The target is the S-Ena type endospore appendage from Chengkuizengella.

Target sequence: MSCYSSKSDVCCPISCAGIKLFPTQLILIKRCTPIRHACDNVEFNIFQTTLSPTSTELPKGFITVMNNSTECFMTVNVTENGNLPVPYQNIPPGGSITIEVNDLVSVDIVCNDGNDMPVAGAFCEGTFEADLQYSITK

Starting minibinder: SPRYYALYTNENGRRILEIKRTKTDEVLYRIDLNKVDYDKVEIVFESEGDSHSVTLYIDGVEIFRV

Modelled complex:
Amino acid sequence: MSCYSSKSDVCCPISCAGIKLFPTQLILIKRCTPIRHACDNVEFNIFQTTLSPTSTELPKGFITVMNNSTECFMTVNVTENGNLPVPYQNIPPGGSITIEVNDLVSVDIVCNDGNDMPVAGAFCEGTFEADLQYSITK
Amino acid sequence: SPRYYALYTNENGRRILEIKRTKTDEVLYRIDLNKVDYDKVEIVFESEGDSHSVTLYIDGVEIFRV
Repeated sequence: MSCYSSKSDVCCPISCAGIKLFPTQLILIKRCTPIRHACDNVEFNIFQTTLSPTSTELPKGFITVMNNSTECFMTVNVTENGNLPVPYQNIPPGGSITIEVNDLVSVDIVCNDGNDMPVAGAFCEGTFEADLQYSITK
Repeated sequence: SPRYYALYTNENGRRILEIKRTKTDEVLYRIDLNKVDYDKVEIVFESEGDSHSVTLYIDGVEIFRV
């Protein structure tokens, strides 16, 4: 739950008196969102952190992309802090991928025919699932 | 420390499961699910500190771990 406001919404007890060691709290976020986009070889975003891309509090965990398309291949581009995007290329129709992630910034998808060409009139469909753990330093 | 991903493909009924190393795409284990008599396949990812592991179970039996 959010630690942002109200007296009952404090996620931590009073921090250690005398030594303001900034206790780390763990917040688990589970997300499941549908994917539906034209199969047009144009990158689109399915996850974007609300934190700064250089934050030390970026989440870690696991993501799964299921390609439930009939004609479209999915390439999954995973961006983590301090790294160039890492492509997981050409997941075929009916395939799926599960990826451990660290310091996650964004996840983006490109849908095409498997050879970097659009599939006219087709839609890229599937599911994005994420099980992410956030650490918050106070 | 190395991280891993799991890729499942089903192309014209050819069903392949692979466990791969994230940065190198090295195939650490590959299995053709059409050549295995099973009821359930499970992949378990575990992370503890800097240690990462992936375990493949077929019908509850550990087949591969990295």

All structures and binding effects here are computed, not measured.

The first mutant puts arginine in place of His52, on the binder's fifth strand. The starting design, our initial template, has no reliable placement on the target, so the histidine's contacts are unknown. Predicted binding is essentially unchanged. The mutant cannot be placed either, and His52 stays.

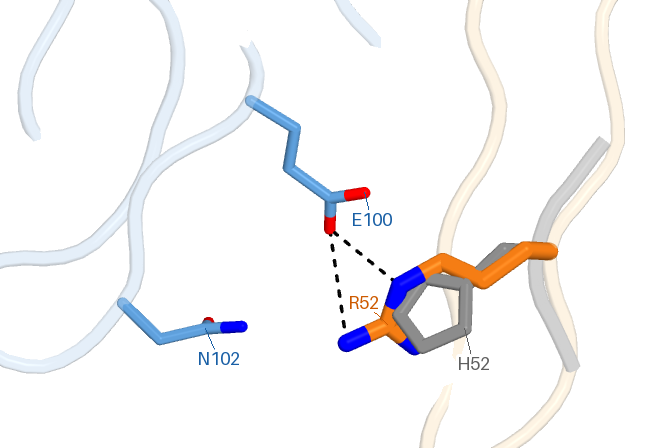
Arginine (orange) in place of the binder's His52 (gray), with target residues Glu100 and Asn102 in blue. In every panel, a dashed line is a polar contact in that particular model; the text follows the consensus of the predictions, so the two can differ.

Next comes phenylalanine in place of Tyr5, a first-strand residue whose partners are likewise unknown. The substitution is predicted to be harmless, but no gain, and is not kept. With neither version convincingly docked, this says little about the tyrosine's hydroxyl.

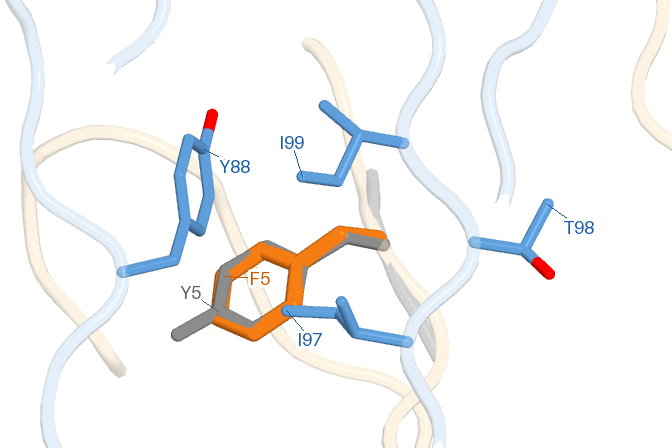
Phenylalanine in place of Tyr5, with target Tyr88, Ile97 and Ile99.

In a binder loop, arginine goes in place of Tyr38, again with no known contacts. Predicted affinity increases, and this mutant becomes the template. The binder now has a credible position, yet Arg38 makes no lasting contact with the target, so the contacts don't explain the gain.

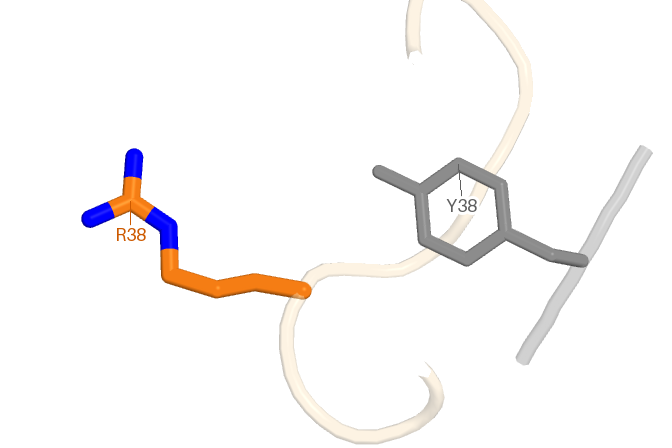
Arginine in place of Tyr38, with no target residue near enough to show.

Two substitutions come together: lysine in place of Leu7 and isoleucine in place of Val54. Leu7, on the first strand, rests against the target's Ile91 and Ile97, while fifth-strand Val54 has no regular target partner. The pair is expected to hurt and is dropped. The docking becomes uncertain, plausibly because a charge suits those isoleucines poorly, though either substitution could be responsible.

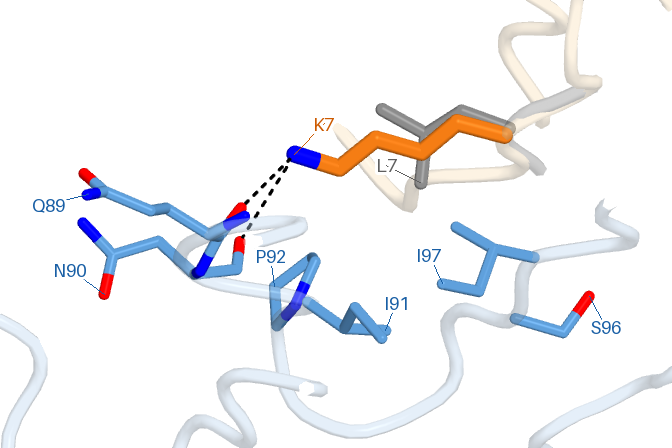
Lysine in place of Leu7, with target Ile91, Pro92 and Ile97.

The binder's Arg3, in the loop before the first strand, forms a salt bridge with the target's Glu80. With methionine in place of Arg3, predicted binding is reduced, so the template stands. No clear binding mode remains, probably because neutral methionine cannot replace the charge pair.

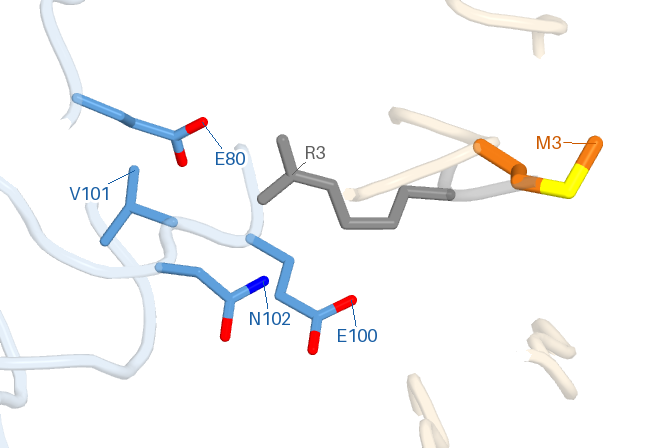
Methionine in place of Arg3, with target Glu80, Glu100 and Asn102.

Farther along the first strand, methionine goes in place of Glu11, which leans on the target's Pro92. Predicted affinity holds about level, and Glu11 stays. Methionine touches the same proline, suggesting that this contact doesn't depend on charge.

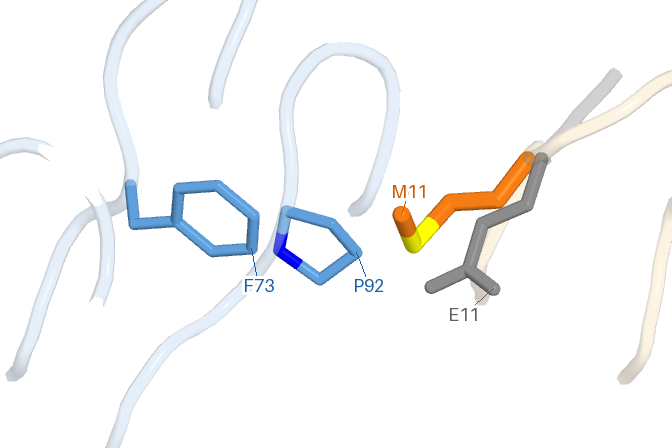
Methionine in place of Glu11, with target Phe73 and Pro92.

The next mutant has valine in place of Tyr5, whose ring lies against the target's Tyr88, Ile97 and Ile99 in the template. This is predicted to be very harmful and is discarded. The binder loses its defined position, likely because valine, though hydrophobic and comfortable in strands, is too short to cover that patch.

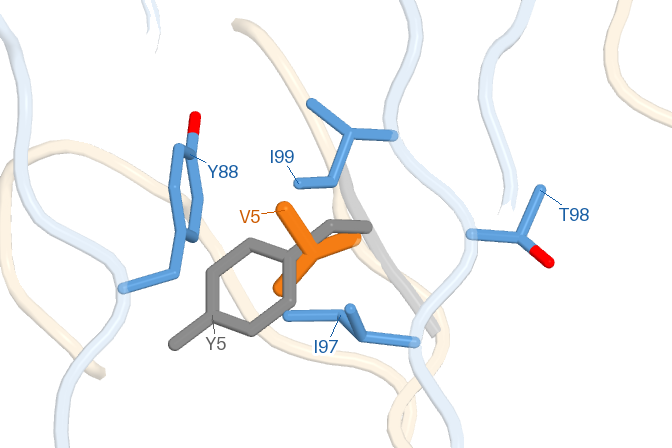
Valine in place of Tyr5, with target Tyr88, Ile97 and Ile99.

Glutamine in place of Leu7 changes only the side chain that meets the target's Ile91 and Ile97. Predicted affinity decreases, and leucine is retained. As with the lysine mutant, no dependable complex emerges, and both results fit a preference for a nonpolar residue here.

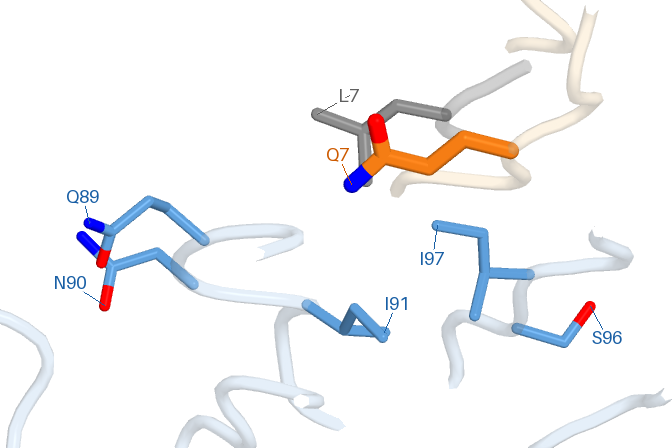
Glutamine in place of Leu7, with target Ile91, Ser96 and Ile97.

The binder's Thr22 sits in a loop and only grazes the target's Tyr88. Arginine in place of Thr22 is expected to enhance affinity and joins the template. It forms a salt bridge with the target's Glu80, hydrogen bonds to Tyr88 and the Glu100 backbone, and lies along Ile99. A long stem with a charged tip seems to suit this partly greasy, partly acidic spot. The binder also shifts: its Tyr4 gains a backbone hydrogen bond with target Glu100, while its Arg3 lets go of target Glu80 and its Leu7 leaves target Ile91.

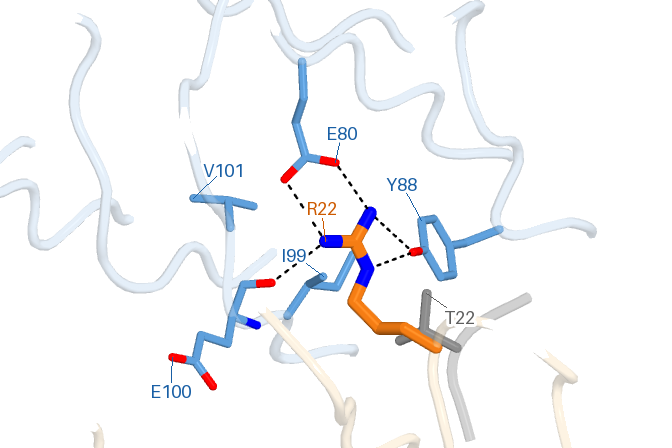
Arginine in place of Thr22, with target Glu80, Tyr88, Ile99 and Glu100.

Back on the first strand, a mutant combines arginine in place of Tyr5 with isoleucine in place of Ala6. The tyrosine covers the target's Tyr88, Ile97 and Ile99, and the alanine pairs backbone to backbone with its Thr98. Predicted binding is sharply reduced, and neither substitution is kept. The binder no longer docks reliably. Losing the ring may be enough, as valine suggests, but the isoleucine could contribute.

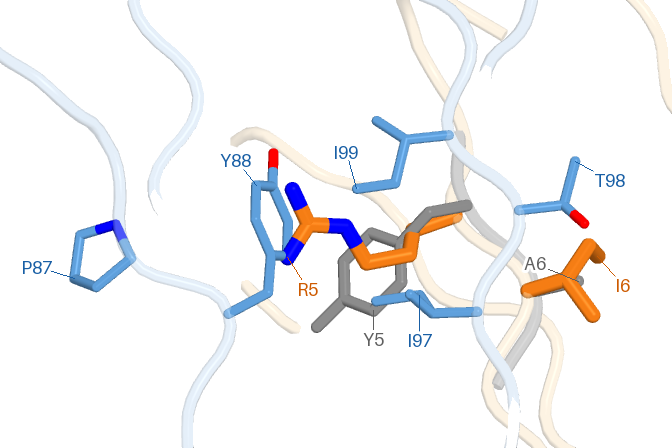
Arginine in place of Tyr5 and isoleucine in place of Ala6, with target Tyr88, Ile97, Thr98 and Ile99.

Tyrosine goes in place of Arg22, which engages the target's Glu80, Tyr88, Ile99 and Glu100. The substitution is expected to reduce affinity, so arginine stays. The ring settles against target Val86 instead, and the binder moves. Its Arg3 regains target Glu80, but its Tyr4 loses the backbone bond to target Glu100 and its His52 stops pressing on that residue. The recovered salt bridge apparently cannot cover the losses.

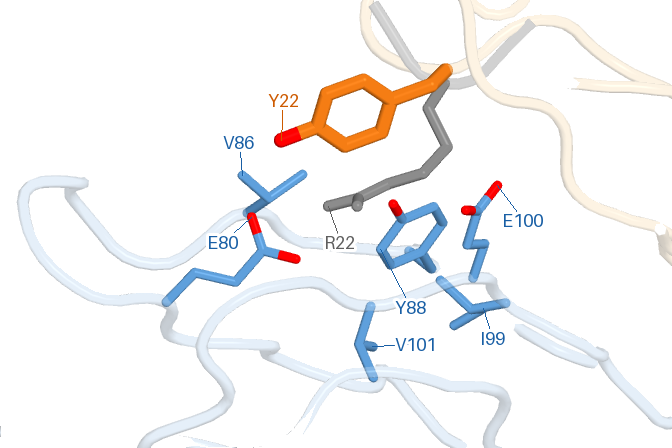
Tyrosine in place of Arg22, with target Glu80, Val86 and Tyr88.

Another mutant pairs methionine in place of Arg3 with asparagine in place of Glu42. Arg3 now only brushes the target's Glu100, and fourth-strand Glu42 has no consistent target contact. The combination is predicted to be helpful, and both carry forward. Met3 nestles against target Glu100 and Asn102, Asn42 finds no partner, and a shift costs the binder's Ser47 its hydrogen bond to target Glu100. Neither substitution can take sole credit, but methionine is probably acceptable now because Arg22 has taken over the salt bridge.

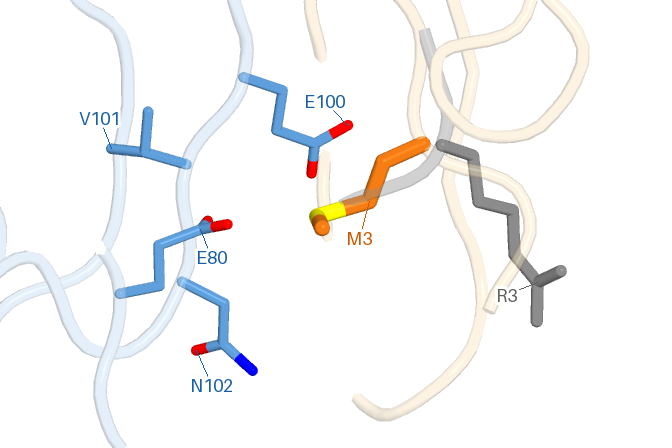
Methionine in place of Arg3, with target Glu100, Val101 and Asn102.

Glycine in place of Lys23 alters a binder loop residue with no stable hold on the target. Predicted binding is improved, giving a new template. Glycine makes no lasting contact either, but the binder adjusts and its Met3 also reaches target Val101. Extra backbone freedom beside Arg22 may allow a better fit.

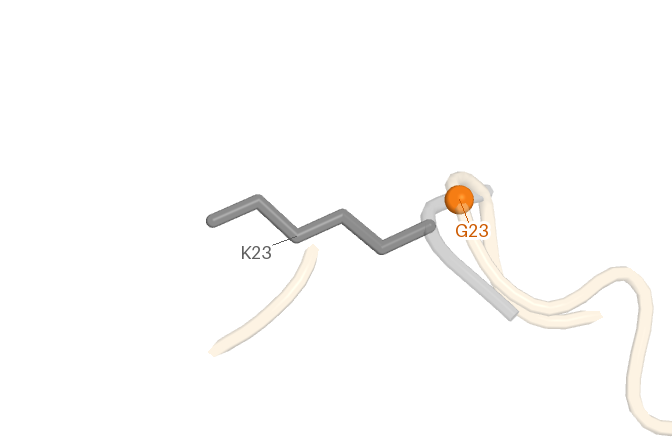
Glycine in place of Lys23, with no target residue near enough to show.

Methionine then goes in place of Arg22, still linked to the target's Glu80, Tyr88, Ile99 and Glu100. Predicted affinity decreases steeply, and the template keeps arginine. The mutant has no trustworthy placement. Methionine is long and flexible, so what it lacks is probably arginine's charge and hydrogen bonding.

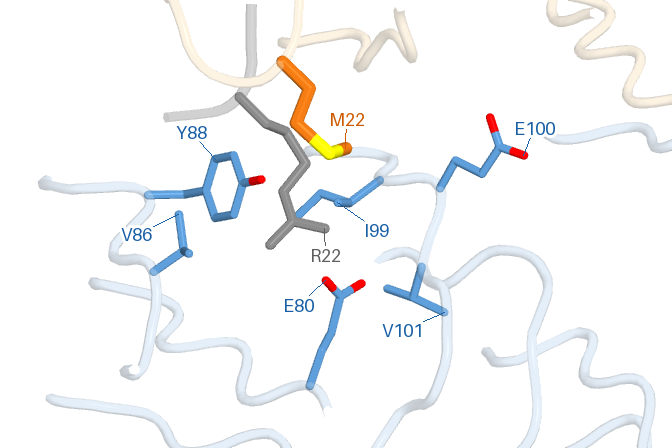
Methionine in place of Arg22, with target Glu80, Tyr88, Ile99 and Glu100.

Next are asparagine in place of Asp25, a loop residue without a regular target partner, and aspartate in place of Glu46, which skims the target's Glu100 from the fourth strand. Together they are predicted to be neutral and are left behind. Neither new residue holds on to the target, consistent with little being at stake.

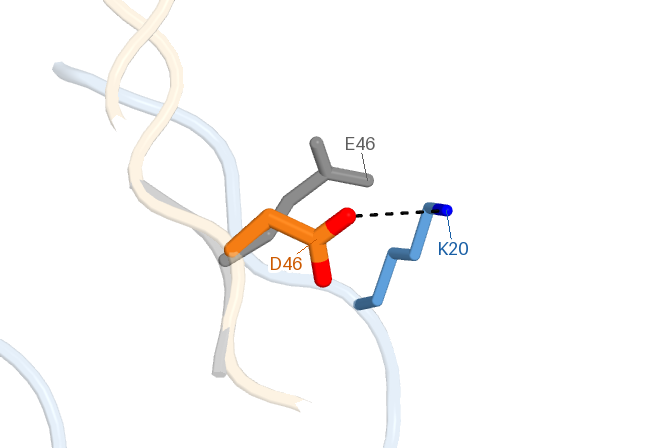
Aspartate in place of Glu46, with target Lys20.

Aspartate in place of Glu46 also appears alongside glycine in place of Asn12, a loop residue with no persistent target contact. Predicted binding is about the same, so the template stands. Gly12 stays free and Asp46 meets the target's Ser2, apparently to little effect.

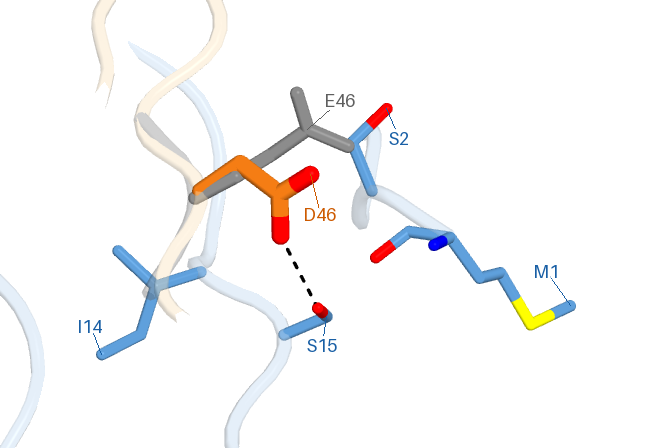
Aspartate in place of Glu46, with target Met1, Ser2, Ile14 and Ser15.

On its own, aspartate in place of Glu46 shortens a side chain that is in glancing contact with the target's Glu100. It is expected neither to help nor to hurt, and is not adopted. Aspartate keeps the same faint touch, suggesting a peripheral position.

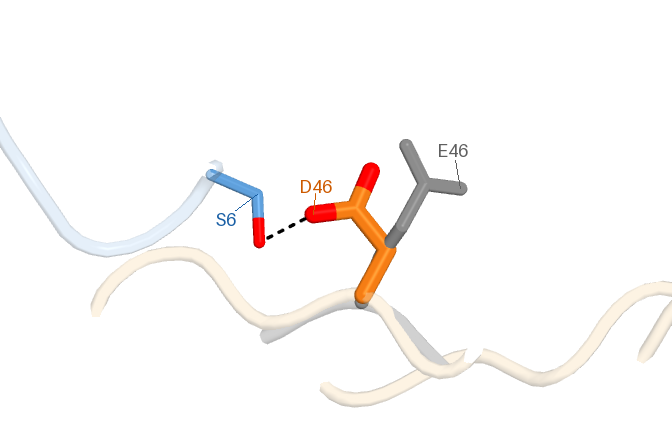
Aspartate in place of Glu46, with target Ser6.

The best design carries Met3, Arg22, Gly23, Arg38 and Asn42. Its interface is modelled with confidence, and its predicted binding is far better than the starting design's.

Final sequence: SPMYYALYTNENGRRILEIKRRGTDEVLYRIDLNKVDRDKVNIVFESEGDSHSVTLYIDGVEIFRV

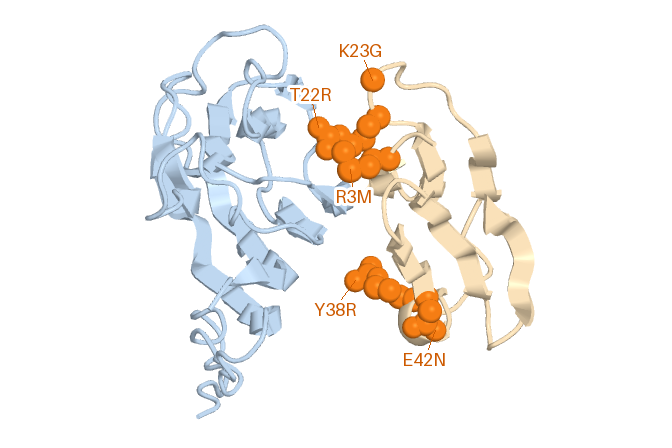
The final complex, with the target pale blue, the binder pale orange and side chains that differ from the start as orange spheres.

For this target, the predictions favor a binder that pairs a strand with one of the target's own. Binder Tyr4, Ala6 and Tyr8 make backbone hydrogen bonds to target Glu100, Thr98 and Ser96, respectively. Along that binder strand, they favor an aromatic ring at position 5, over target Tyr88, Ile97 and Ile99, and a nonpolar side chain at position 7, against target Ile97. Binder Phe45 and His52 add contacts around target Glu100, while position 11 accepts glutamate or methionine beside target Pro92.

In the binder's loops, the predictions favor arginine at position 22 to pair with target Glu80, with glycine next door. Methionine fits at position 3, seemingly only once that glutamate has another partner. The changes to avoid are those predicted to hurt: losing the ring at position 5, putting a polar residue at position 7, or trading Arg22 for a neutral side chain.